Mutating an antibody Fv against a DHHA1 domain protein

This site posed a problem of mixed chemistry. Its helices offered nonpolar side chains among charged and polar ones, while a glycine-rich loop offered little besides backbone. A binder had to cover the nonpolar patches and still find partners for the charges and hydrogen-bonding groups around them.

The target was a DHHA1 domain protein from Faecalibacterium duncaniae: MEASFVAVQVGSGVNISARSLGAVNVQVIMESLGGGGHQTMAAAQLKHITPEAARARIQTAIDQYRESQKKPLSKNEPESRKKEKQG

The starting heavy chain (HC) and light chain (LC) variable domains were: VH: QVQLVESGGGVVQPGRSLRLSCAASGFTLSSYSMHWVRQAPGKGLEWVAIIIQITGNDYYADSVKGRFTISRDNSKNTLHLQMNSLRAEDTAIYYCAREDKVIIGNQLARYMNVWGQGTTVTVSS VL: QSVLTQPPSVSEAPRQRVTISCSGSSSNVDIDKVNWYQQFPGKAPKLLIYYNSYRASGVSDRFSGSKSGTSASLAISGLQSEDEAYYYCAARDSNSATRVFGGGTKLTVL

All structures and binding effects here were computed, and none was measured at the bench. Numbering is sequential along each chain, rather than by an antibody scheme. Binder residues carry HC or LC, and residues without a prefix belong to the target. Each variant was made from the best design so far and compared with it, and only improvements were carried forward.

Variant 1. HC S31L replaced a CDR-H1 serine that grazed Q86, near the target's C terminus. With leucine installed, the binder was predicted to be far inferior. No reliable pose emerged, so its contacts could not be read. The position may have lacked room for a larger, nonpolar side chain.

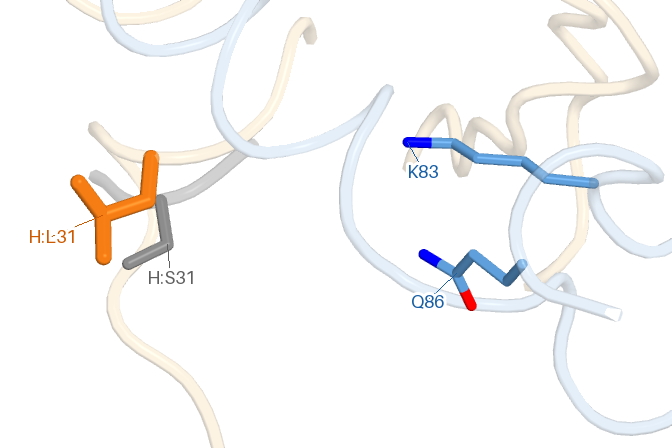
HC S31L is shown with target K83 and Q86, with the old side chain in gray, the new one in orange and target residues in blue. Only one of the repeated predictions is pictured each time, with dashes for its possible hydrogen bonds; the description keeps to bonds found in a majority of the models.

Variant 2. HC Y32K replaced the next CDR-H1 residue, a tyrosine lying against Q86. Predicted binding was essentially unchanged. The lysine made no stable contact with the target, suggesting that the ring's contact with Q86 had contributed little.

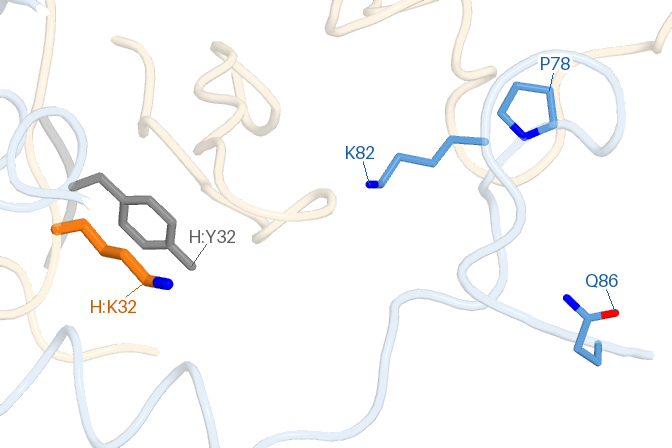
HC Y32K is shown with target P78, K82 and Q86.

Variant 3. HC Q53Y put an aromatic ring in CDR-H2, where glutamine had only brushed Q64. The computed binding call was level with the best design so far. The tyrosine hydrogen-bonded to Q64 and the G87 backbone and rested against Q86 and G87. HC T55 gained contact with L46, but HC I54 lost its packing against Q64. The gains may have been offset, or contacts with the target's tail may have been worth little.

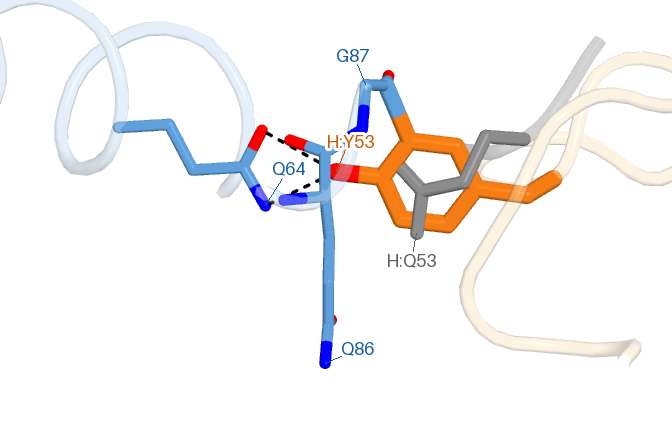
HC Q53Y is shown with target Q64, Q86 and G87.

Variant 4. HC Y32I exchanged the tyrosine against Q86 for an aliphatic residue. Modeling suggested that the binder lost a great deal of affinity, and it produced no trustworthy pose. Since lysine had been tolerated, loss of the ring was an unlikely cause. Isoleucine's branching close to the backbone may have disturbed CDR-H1.

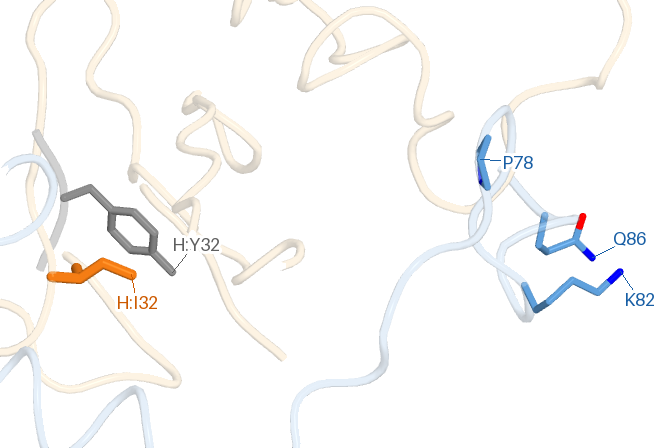
HC Y32I is shown with target P78, K82 and Q86.

Variant 5. LC K33R changed a CDR-L1 lysine that formed a salt bridge with E31, on a target helix. With arginine installed, the binder was predicted to be superior, and this became the best design so far. The salt bridge remained. Arginine's longer reach and flat guanidinium group, which can engage both carboxylate oxygens, may have made a better version of the same interaction.

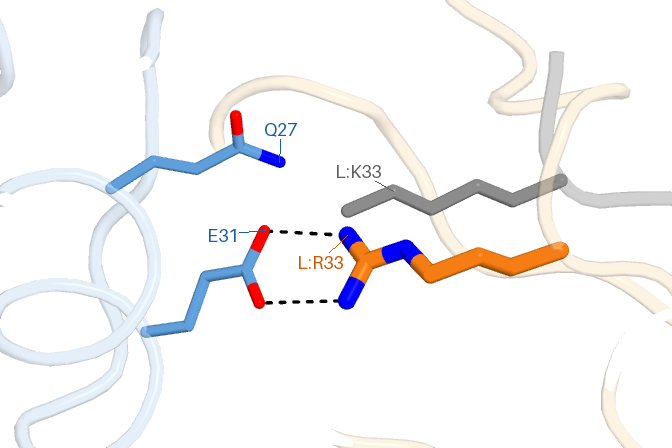
LC K33R is shown with target Q27 and E31.

Variant 6. HC Q53K placed a positive charge at the CDR-H2 position that brushed Q64. Binding was predicted to be impaired. The lysine only skimmed Q64 and Q86, while its neighbors HC I52 and HC I54 both lost contact with L33. Unlike neutral glutamine or tyrosine, an unpaired charge may have unsettled this nonpolar cluster.

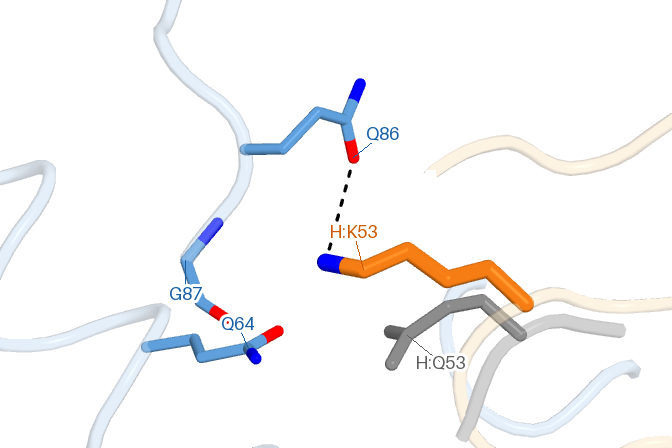
HC Q53K is shown with target Q64, Q86 and G87.

Variant 7. HC I52L swapped in the isomer of a CDR-H2 isoleucine that sat against L33 and G34. The computed call was weaker binding than the best design so far. Leucine kept L33 but lost G34, and the pose moved. HC I54 lost its packing against S32 and R57, and HC N57 lost its hydrogen bond to the K47 backbone. With size and hydrophobicity conserved, shape was the likely cause.

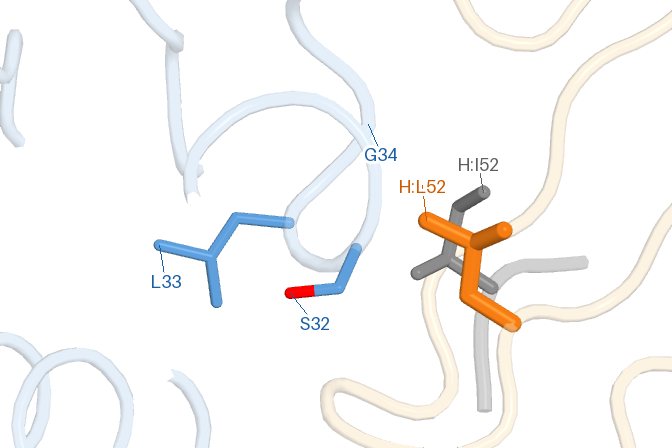
HC I52L is shown with target S32, L33 and G34.

Variant 8. HC V102A trimmed a CDR-H3 valine that had no persistent target contact. Modeling suggested that the binder gained affinity, and the mutation joined LC K33R in the best design so far. Alanine made no persistent contact either, so the contacts did not explain the gain. An indirect effect on the loop's conformation was possible.

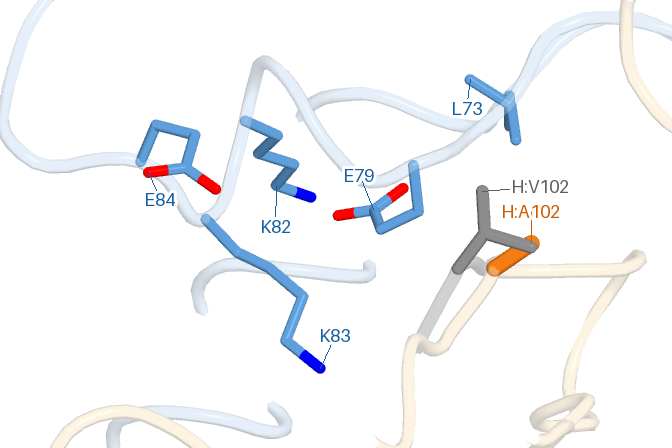
HC V102A is shown with target L73, E79, K82, K83 and E84.

Variant 9. HC I103V removed one carbon from the CDR-H3 isoleucine resting on S68, a helical residue. With valine installed, the model predicted a superior binder, and the mutation was carried forward. Valine still rested on S68, but the pose shifted. The shorter side chain may have let the loop settle more comfortably against the helix.

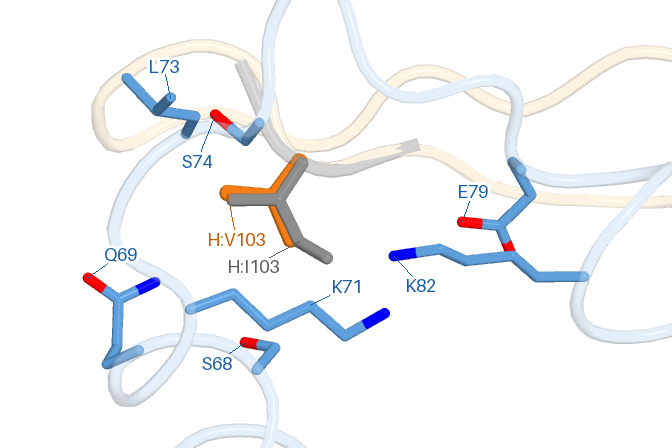
HC I103V is shown with target S68 and nearby residues including Q69, K71 and L73.

Variant 10. HC N106G removed a CDR-H3 side chain that hydrogen-bonded to Q39, at a position whose backbone bonded to N25. In predicted binding, the variant was impaired. The N25 bond survived, but the Q39 bond disappeared, as did the backbone bond from HC I54 to R57. The asparagine amide probably served as a polar anchor, and glycine may also have loosened the loop.

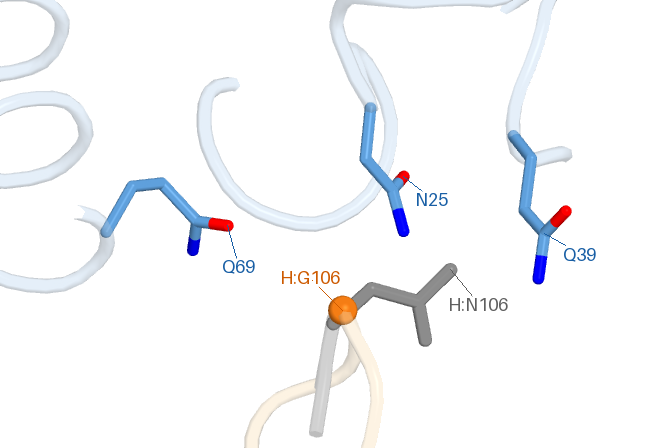
HC N106G is shown with target N25, Q39 and Q69.

Variant 11. HC Y32H replaced the CDR-H1 tyrosine, which by then had no stable target contact. The computed call was unchanged relative to the best design so far. The pose moved, and histidine also found no lasting partner. This fitted the idea that the position accepted varied side chains if they were not β-branched.

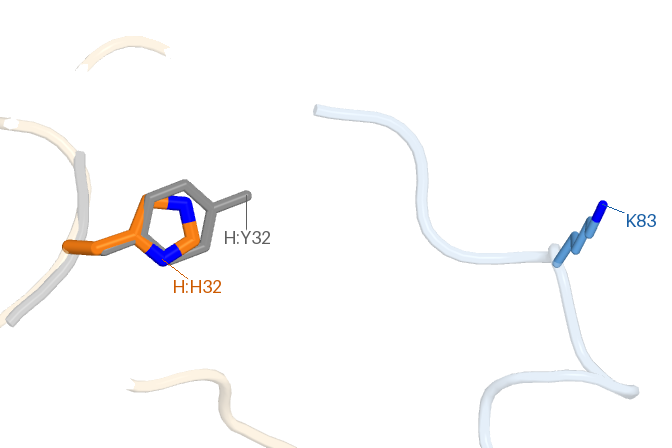
HC Y32H is shown with target K83.

Variant 12. HC K101S shortened a CDR-H3 lysine that lightly touched Q64 and E79. Modeling suggested that the binder retained its affinity. Serine made no stable contact, and the pose shifted. The lysine's glancing approach to the acidic E79 had apparently been worth little.

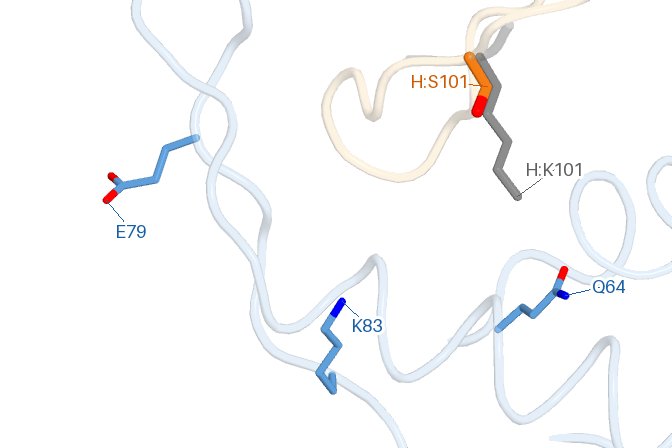
HC K101S is shown with target Q64, E79 and K83.

Variant 13. LC Y54R changed a CDR-L2 tyrosine with no persistent target contact. With arginine installed, the binder was predicted to be equivalent. The arginine found no partner either. Elsewhere, HC V103 lost contact with S68, and HC Q53 lost a hydrogen bond it had by then formed with Q64. The contacts did not explain why these losses carried no evident cost.

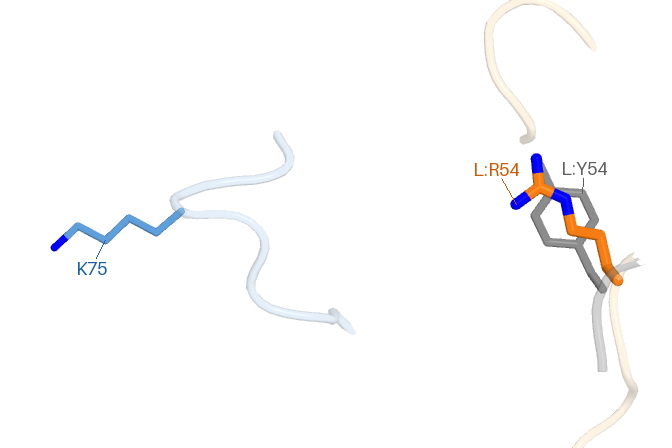
LC Y54R is shown with target K75.

Variant 14. HC I104Q put a polar amide in place of a CDR-H3 isoleucine that made no lasting target contact. Predicted binding was about the same. The pose moved, but glutamine did not engage the target, so this position seemed to lie outside the working interface.

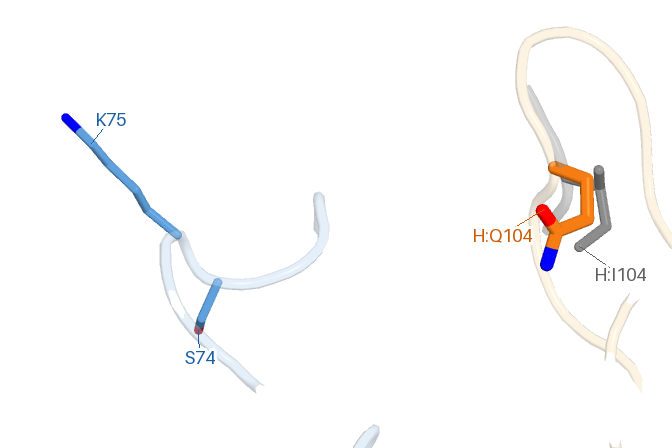
HC I104Q is shown with target S74 and K75.

Variant 15. HC N113E introduced an acid near the end of CDR-H3, where asparagine had no stable target contact. The computed call was level with the best design so far. The glutamate did form a salt bridge with K75, in a target loop. Such a pair may only have repaid the cost of desolvating and ordering two flexible side chains.

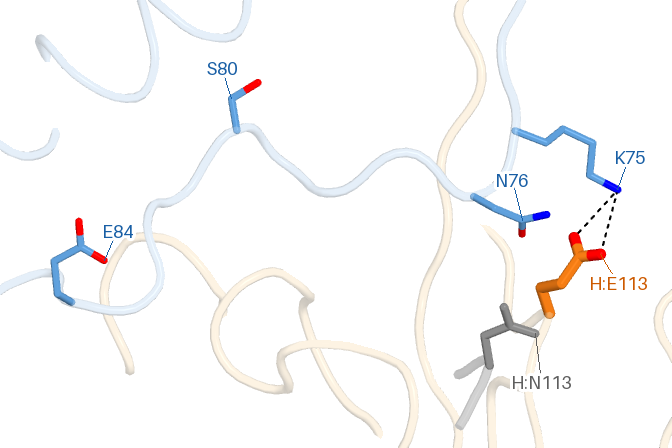
HC N113E is shown with target K75, N76, S80 and E84.

Variant 16. HC V103L enlarged the CDR-H3 valine resting on S68. Modeling suggested that the binder lost affinity. Leucine still touched S68, so the contact alone did not explain the difference. Valine had now outperformed both isoleucine and leucine, which pointed to limited room at this position.

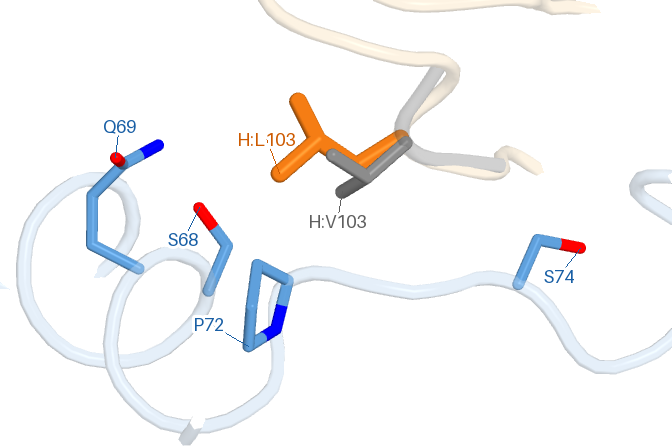
HC V103L is shown with target S68, Q69, P72 and S74.

Variant 17. HC I54T changed a CDR-H2 isoleucine nestled among S32, L33, R57, T60, A61 and Q64, with its backbone bonded to R57. With threonine installed, the binder was predicted to be far inferior. Threonine hydrogen-bonded to the S32 backbone but lost all that packing, and the backbone bond to R57 passed to HC T55. HC I52 lost contact with L33, HC Q53 its bond to Q64, and HC N57 its bond to the K47 backbone. The isoleucine had probably anchored the whole loop, and one new hydrogen bond could not replace its buried nonpolar surface.

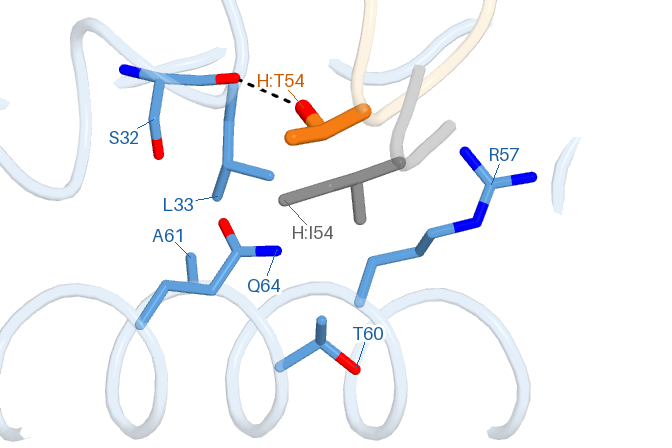
HC I54T is shown with target S32, L33, R57, T60, A61 and Q64.

The best design overall carried LC K33R + HC V102A + HC I103V. It was predicted to bind far better than the starting Fv, although its modeled interface was only moderately certain.

Its sequences were: VH: QVQLVESGGGVVQPGRSLRLSCAASGFTLSSYSMHWVRQAPGKGLEWVAIIIQITGNDYYADSVKGRFTISRDNSKNTLHLQMNSLRAEDTAIYYCAREDKAVIGNQLARYMNVWGQGTTVTVSS VL: QSVLTQPPSVSEAPRQRVTISCSGSSSNVDIDRVNWYQQFPGKAPKLLIYYNSYRASGVSDRFSGSKSGTSASLAISGLQSEDEAYYYCAARDSNSATRVFGGGTKLTVL

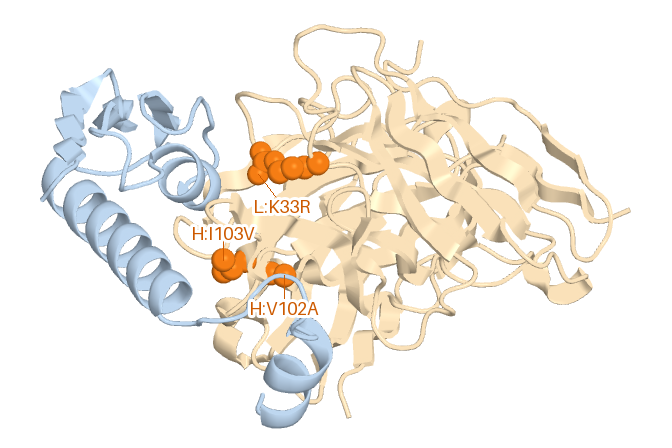
The final complex is shown with the target in pale blue, the binder in pale orange and the side chains that differ from the start as orange spheres.

The predictions favored an interface anchored by CDR-H2, with isoleucine at HC 54 filling the patch between two target helices and isoleucine at HC 52 covering L33 and G34. Beside them, HC N57, HC D58 and HC Y59 engaged K47 and the Q45 backbone, though these were never varied. At E31, arginine was favored over lysine at LC 33, alongside a second salt bridge from LC R92. In CDR-H3, the models preferred a small alanine at HC 102, a compact valine against S68 at HC 103, and an asparagine at HC 106 to bond with Q39.

The predictions argued against threonine at HC 54, leucine at HC 31, 52 or 103, isoleucine at HC 32, lysine at HC 53 and glycine at HC 106. Added contacts with K75 or the target's tail brought no predicted benefit. The computed gains came from refining an existing salt bridge and trimming CDR-H3 while leaving the nonpolar anchor intact.